Fitting an antibody to a bacterial DUF1858 protein

A phenylalanine closes one helix of this target, with an arginine just before it and a glycine just after, where the chain turns into a loop bearing two aspartates. That corner is the middle of the site considered here, on a bacterial DUF1858 domain-containing protein. The binder is an antibody Fv, and residues are numbered sequentially along each chain. All structures and binding effects are predicted by computer, and none is measured.

The target sequence is: MIRKEMKIEDVLRKFPQTVAVFQRFGIDCADCQLSQYEDLEHGAKVHKIHLETLLKGLNDSLKT

The starting antibody is: VH: EVKLEESGGGLVQPGGSMKLSCVASGFSFSLRVMNWVRQSPEKGLEWVAEIGISAVPGGTHYAESVKGRFTISRDDSKSSVYLQMNNLRPEDTGIYYCTRGLGSRRAYWGQGTLVTVSA VL: DIVLTQSPASLAVSLGQRATISCRASESVSEGDVSFMNWFQQKPGQPPKLLIYSASNLGSGVPARFSGSGSGTDFSLNIHPMEEDDIAMYFCQQNGGYPRTFGGGTKLEIK

Predicted complex (target, then binder):
Amino acid sequence: MIRKEMKIEDVLRKFPQTVAVFQRFGIDCADCQLSQYEDLEHGAKVHKIHLETLLKGLNDSLKT
Amino acid sequence: EVKLEESGGGLVQPGGSMKLSCVASGFSFSLRVMNWVRQSPEKGLEWVAEIGISAVPGGTHYAESVKGRFTISRDDSKSSVYLQMNNLRPEDTGIYYCTRGLGSRRAYWGQGTLVTVSA
Amino acid sequence: DIVLTQSPASLAVSLGQRATISCRASESVSEGDVSFMNWFQQKPGQPPKLLIYSASNLGSGVPARFSGSGSGTDFSLNIHPMEEDDIAMYFCQQNGGYPRTFGGGTKLEIK
């Protein structure tokens, strides 16, 4: 389960299906050096994206 | 600097085939979902196809009008995305754009390549 | 398919005034508090350029005189104050579902 404290880079590495979700939400930090230090809560704030909606989208992508 | 360069367009007769290429630089291509979008005066902007990252199978999506005729593919070692177009029709005529992120904050579109399908 | 209907098809606005372009979706393009509606600007001979993503967020390097609003099915792009550099075609685009779709466009001119 993906949680707000998890680092964006770790989420992308552990759950590659989340790449398309991040892009759909407008988050382009896959190439950003700071993505390895930024957690989902901080990233959502910086990108002005509703955190709970983002977390739901990310976790839904894990359902197979 | 991000660059997307499309190529392979030109004149083709109905029923013919053509393969478009898009070469990317300036970003981690293997970590990006890529799209083809076409534009014509008659139909405006039309999304054509999407390809997900190679690590995630089943990430291809097509517009209904091109399903079964067009195939999107990628070669991460060449930072390239391709569009194989078969059984071309006059309504496929347009400028074809390669895009990184259709509506993400840093979305980027190439300059496009013209495809003309005419007898 | 989610059909996007833009209005008006053409708009002339005096310099310094407000331009408002509407986009209506045939189905909701929102999930929770996020709306997957984007706006693009296109000048002759150029590819489209992103202006607004997720209904109201400015794209990279986009001036603050552009703003977006709306949710669900009804969305607007506002330009205030109108400048000569804003003469272009404007398109809405949705990532709410597959296929991805665009509006028919709005031509914006100086009055």

At the outset, the heavy chain covers the target helix from Pro16 to Gln23 and reaches Asp28 in the loop. The light chain meets the target's Arg24, Phe25 and Gly26, along with His50 and Thr53. Each variant is compared with the baseline, the best design up to that point.

What happens with heavy-chain L31I/R106Y and light-chain R100N? Heavy-chain Leu31 grazes the target's Val19, Gln23 and Ala30, heavy-chain Arg106 rests on Asp28 with a backbone hydrogen bond, and light-chain Arg100 lies near the like-charged Arg24. The set is predicted to be very harmful, and no reliable complex emerges. Losing an arginine beside an acidic loop may outweigh any relief from repulsion, but the three replacements cannot be separated.

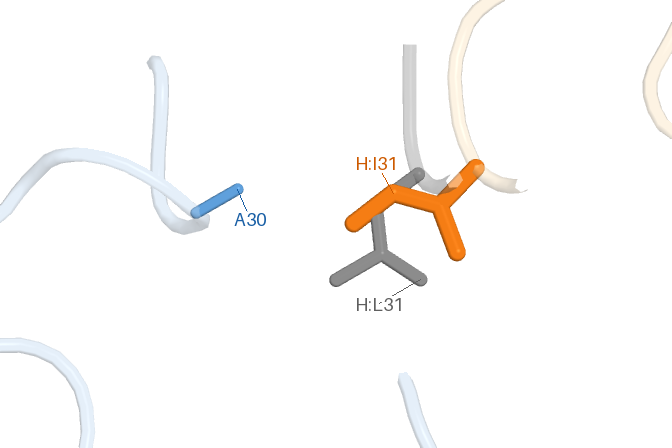
Heavy-chain L31I is shown near target Ala30, with the old side chain gray, the new one orange and the target blue. Throughout, dashed lines are the polar contacts of just the one model drawn; the text counts only contacts that most of the models share.

How about heavy-chain R32M/G52D/S104V? Arg32 forms a salt bridge with the target's Asp28, Gly52 has no lasting contact, and Ser104 lies against Gln23 and Gly26 while hydrogen bonding to Asp28. This variant is predicted to be helpful and becomes the baseline. Met32 settles against Gln23 and Ala30, Val104 covers Gln23, Gly26 and Asp28, and Asp52 only brushes Ala20.

Nearby heavy-chain residues change partners. Ser28 now touches target Ala30, Arg105 and Arg106 give up their backbone bonds to Asp28, Arg100 takes over the salt bridge to it, and Arg106 pairs with Asp31. The variant probably gains nonpolar packing while keeping both aspartates paired, though no single replacement can take the credit.

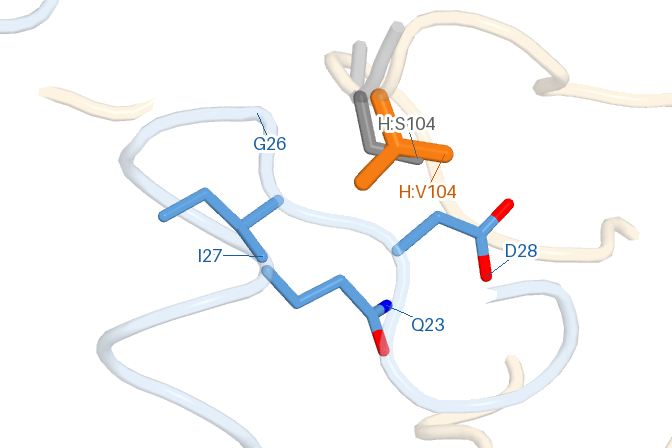
Heavy-chain S104V is shown with target Gln23, Gly26, Ile27 and Asp28.

What follows from heavy-chain I53H with light-chain E31R? Ile53 sits on the target's Pro16 and Val19, and Glu31 forms a salt bridge with its Arg24. Together they are predicted to be very harmful, leaving the antibody without a dependable placement. Either could be responsible, since histidine brings a polar ring to a hydrophobic patch and arginine turns an attraction into a likely repulsion.

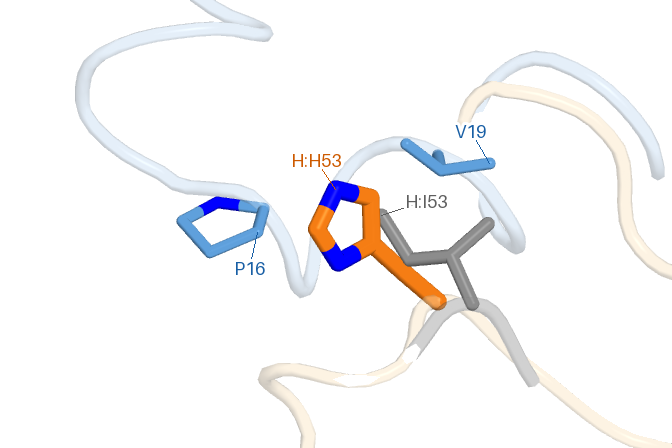
Heavy-chain I53H is shown with target Pro16 and Val19.

How does the interface take heavy-chain M32Y/V104S with light-chain V34Y? Met32 contacts the target's Gln23 and Ala30, Val104 its Gln23, Gly26 and Asp28, and Val34 its Phe25 and Thr53. The prediction is that this is very harmful, with no trustworthy complex to inspect. Two bulky rings may crowd their surroundings while serine removes nonpolar surface.

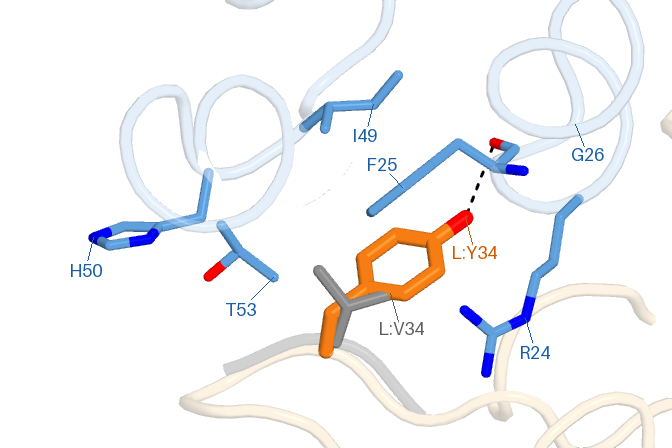
Light-chain V34Y is shown among target residues including Phe25, Ile49, His50 and Thr53.

Suppose one side chain grows and another shrinks, as in heavy-chain G103L with light-chain F36A? Gly103 just reaches the target's Gln23 and Gly26, while Phe36 leans on Arg24 and Phe25. This pair is predicted to be very harmful, and the binding geometry becomes uncertain. Leucine may not fit where glycine does, and alanine is probably too short to fill the space left by the ring.

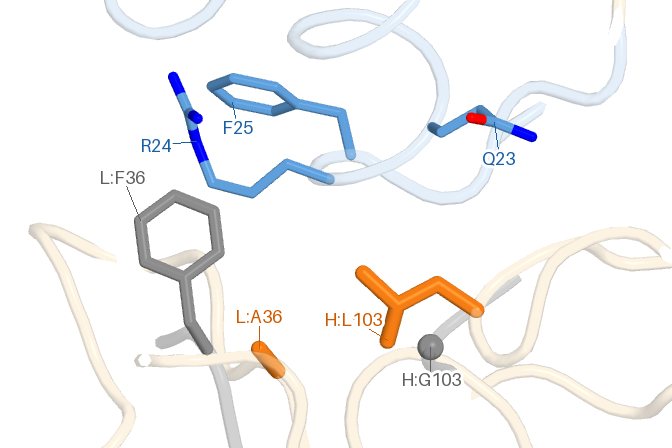
Heavy-chain G103L and light-chain F36A are shown with target Gln23, Arg24 and Phe25.

What do heavy-chain R106S and light-chain F36Y do together? Arg106 holds the salt bridge to target Asp31, and Phe36 covers target Arg24 and Phe25. A very harmful effect is predicted, with no convincing docked structure. Serine cannot supply the charge, and tyrosine may bury a hydroxyl without a partner, but this variant cannot divide the blame.

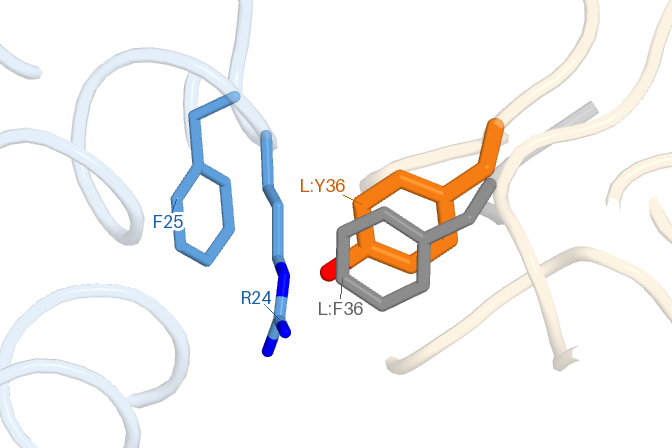
Light-chain F36Y is shown with target Arg24 and Phe25.

What about light-chain G32H alone? Gly32 makes only a glancing contact with the target's Thr53. The replacement is predicted to be harmful, so the baseline stands. Yet His32 reaches target Lys56, and light-chain Asp33 gains a hydrogen bond to Thr53. These contacts do not explain the result, though the loop may need the backbone freedom that glycine allows.

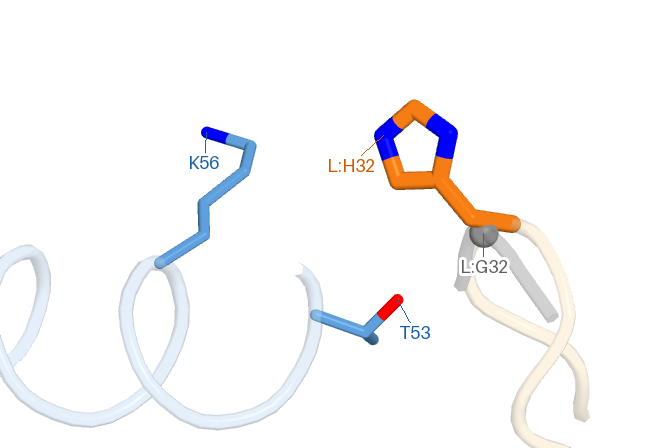
Light-chain G32H is shown with target Thr53 and Lys56.

And heavy-chain S28R on its own? Ser28 rests against the target's Ala30. Arginine here is predicted to be helpful, and it is carried forward. Arg28 keeps that contact, adds a backbone-to-backbone hydrogen bond with Ala30, bonds to the backbone of target Cys29 and forms a salt bridge with target Glu9. Its length and positive charge appear to suit this acidic edge of the site.

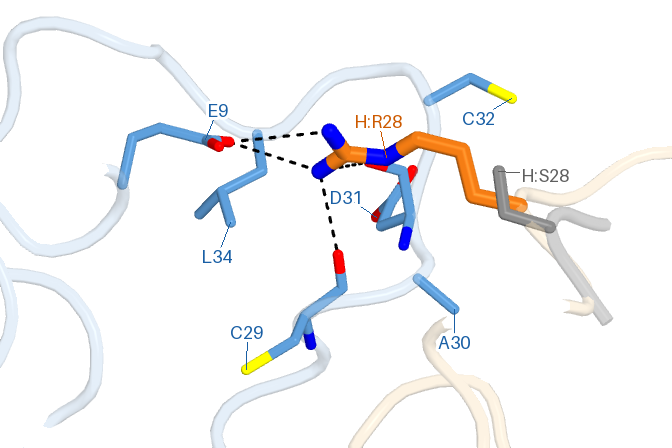
Heavy-chain S28R is shown among target residues including Glu9, Cys29, Ala30 and Asp31.

What comes of heavy-chain I53V with light-chain V34R? Ile53 covers the target's Pro16 and Val19, and Val34 touches its Phe25 and Thr53. The combination is predicted to be very harmful. Val53 keeps the same partners, and Arg34 lies against Phe25 and hydrogen bonds to its backbone. However, heavy-chain Val56 lets go of Pro16, and light-chain Asp33 loses both its packing and its hydrogen bond with His50. One new bond apparently cannot make up for loosening both ends of the interface.

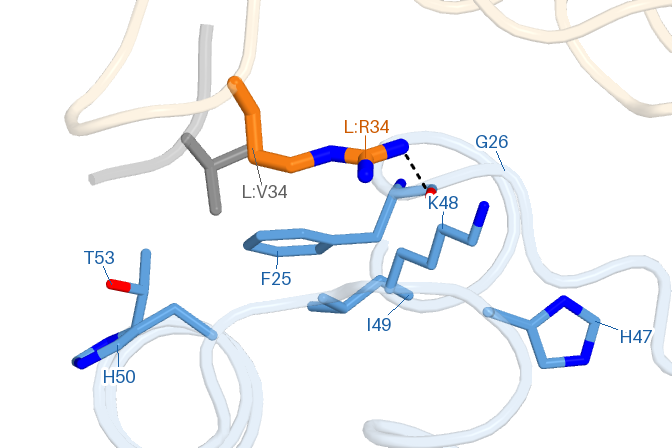
Light-chain V34R is shown among target residues including Phe25, Ile49, His50 and Thr53.

How does light-chain F36M/S54K fare? Phe36 lies against the target's Arg24 and Phe25, which Ser54 scarcely reaches. The pair is predicted to be helpful and joins the baseline. Met36 keeps both partners, while Lys54 stretches along Phe25 and Gly26 and hydrogen bonds to the backbones of Phe25 and His47. Both of those target residues end helices, where free carbonyl groups tend to welcome a positive charge. That may underlie the gain, although methionine's flexibility could also contribute.

Other contacts shift too. Heavy-chain Leu31 gains target Cys29, and light-chain Glu31 and Asp33 gain Phe25 and Ile49 respectively. Light-chain Val34 leaves Thr53, Asp33 loses a hydrogen bond to His50, and Asn95 loses one to Arg24.

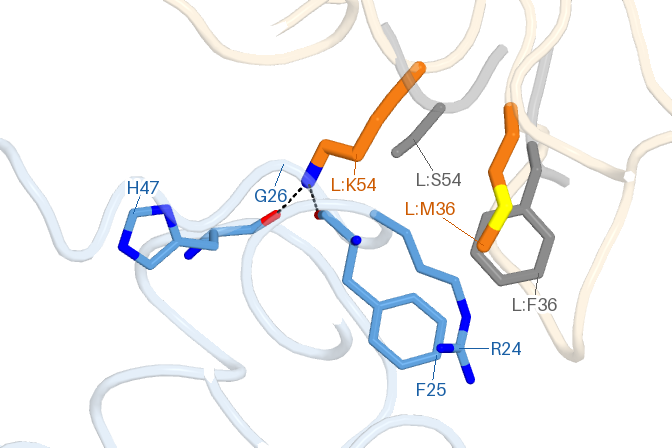
Light-chain F36M/S54K is shown with target Arg24, Phe25, Gly26 and His47.

What does heavy-chain R106S do by itself? Arg106 still forms its salt bridge with the target's Asp31. Even alone, the replacement is predicted to be very harmful, and the complex no longer takes a reliable shape. The charge pair is the likely loss. This could also account for the earlier variant containing R106S, leaving the effect of light-chain F36Y unknown.

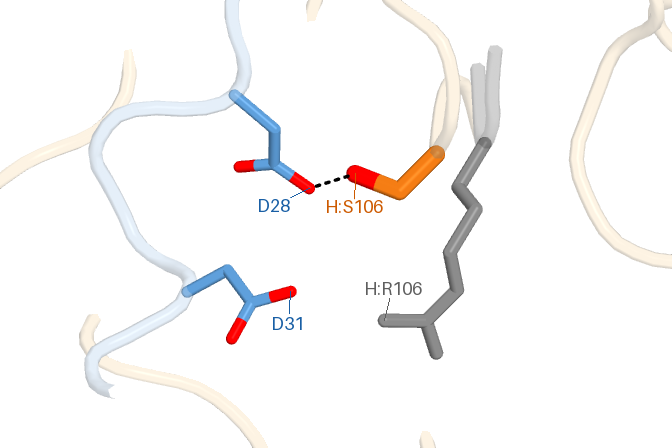
Heavy-chain R106S is shown with target Asp28 and Asp31.

What is the effect of heavy-chain L31Q/I53R? Leu31 nestles against the target's Cys29 and Ala30, and Ile53 against Pro16 and Val19. These replacements are predicted to be very harmful, and no credible binding arrangement is found. Both put polar groups on largely nonpolar surfaces, where shedding water probably costs more than it returns.

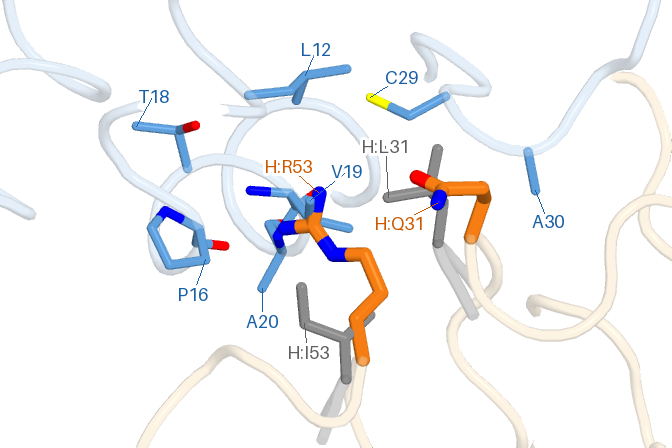
Heavy-chain L31Q/I53R is laid onto the baseline's pose, among target residues including Pro16, Val19, Cys29 and Ala30.

How does heavy-chain R106L compare? The arginine being replaced is again the partner of target Asp31. Leucine, too, is predicted to be very harmful, with the antibody's position left unresolved. Since neither a small polar side chain nor a larger hydrophobic one substitutes, the position seems to need arginine's charge and reach.

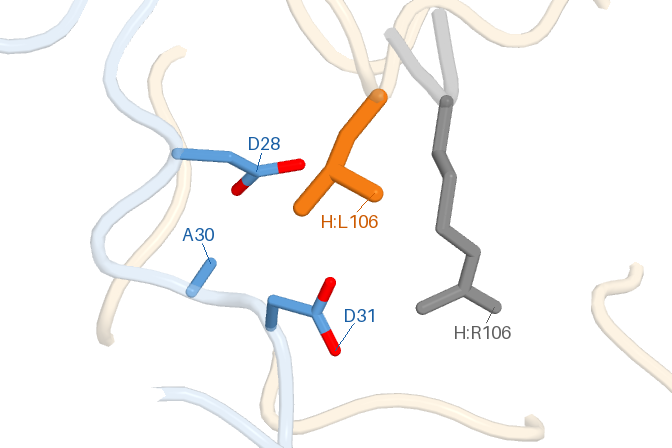
Heavy-chain R106L is laid onto the baseline's pose, with target Asp28, Ala30 and Asp31.

What happens with heavy-chain G101L? Gly101 makes only a faint contact with the target's Gln23. For this replacement the predicted effect is very harmful. Leu101 finds no consistent target partner. Heavy-chain Leu31 and Leu102 pick up contacts with Gln23, and Arg106 packs against Asp31, but heavy-chain Val33 loses its backbone hydrogen bond to Gln23. Heavy-chain Val56 also leaves Pro16, and light-chain Asp33 leaves Ile49. The added bulk probably reshapes the loop and shifts the whole antibody.

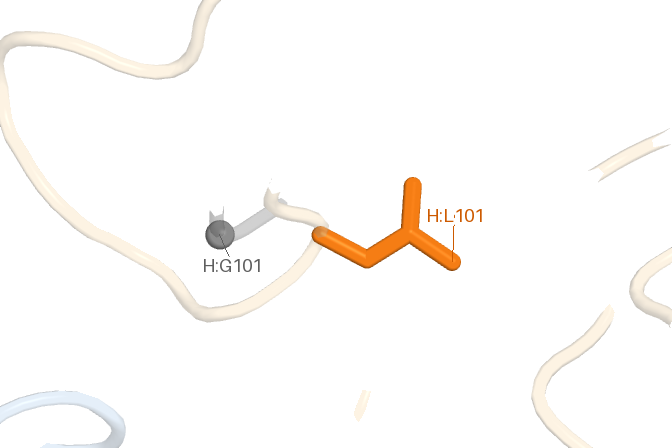
Heavy-chain G101L is shown with the old binder laid onto the new pose and no target residue close enough to draw.

What about heavy-chain R28S/V104S with light-chain V34Y? Arg28 contacts the target's Ala30 and shares a backbone hydrogen bond with it, Val104 covers Gln23, Gly26 and Asp28, and Val34 now touches Phe25 and Ile49. The variant is predicted to be very harmful and yields no well-defined complex. It undoes the helpful S28R and repeats two replacements from an earlier harmful set, so the cause remains unassigned.

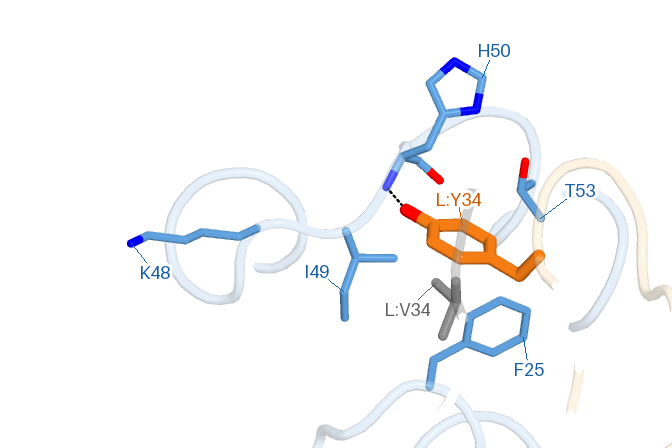
Light-chain V34Y is shown among target residues including Phe25, Ile49, His50 and Thr53.

The best design overall carries heavy-chain S28R/R32M/G52D/S104V and light-chain F36M/S54K. It is predicted to be far better than the start, and its interface is modelled with confidence.

Its sequence is: VH: EVKLEESGGGLVQPGGSMKLSCVASGFRFSLMVMNWVRQSPEKGLEWVAEIDISAVPGGTHYAESVKGRFTISRDDSKSSVYLQMNNLRPEDTGIYYCTRGLGVRRAYWGQGTLVTVSA VL: DIVLTQSPASLAVSLGQRATISCRASESVSEGDVSMMNWFQQKPGQPPKLLIYKASNLGSGVPARFSGSGSGTDFSLNIHPMEEDDIAMYFCQQNGGYPRTFGGGTKLEIK

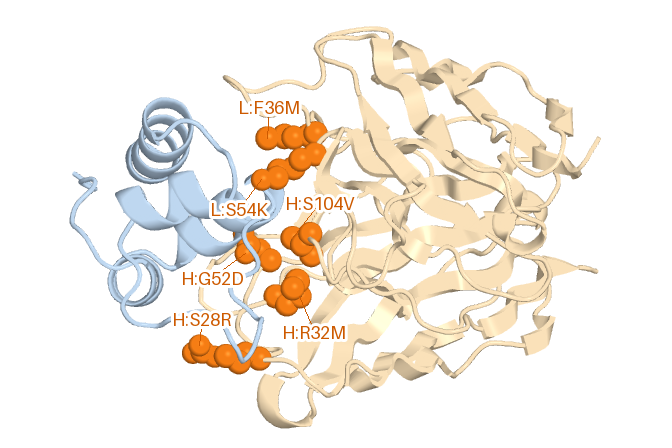
The whole final complex is shown with the target pale blue, the binder pale orange and the side chains that differ from the start as orange spheres.

So what does this target want? Along its acidic loop, the predictions favor heavy-chain arginines: Arg100 for Asp28, Arg28 beside Ala30 and, with the clearest evidence, Arg106 for Asp31. The benefit of Arg28 may not depend on its bridge to target Glu9, which is absent from the final model.

Over the neighboring surface, they favor aliphatic heavy-chain side chains. Ile53, Ala55 and Val56 gather around the target's Pro16, Val33, Met32 and Val104 surround Gln23, and Leu31 lies on Cys29 and Ala30. Around the target's Phe25, the favored light chain offers Val34 and Met36 for packing, Glu31 to pair with Arg24, Lys54 to reach the helix ends, and Asp33 to bond near His50 and Thr53.

The predictions argue most directly against removing the charge of heavy-chain Arg106 and against adding bulk at heavy-chain Gly101 or light-chain Gly32. Polar groups at heavy-chain 31 and 53, large side chains at light-chain 34 and a charge reversal at light-chain 31 also look unfavorable, though each appears only alongside other replacements.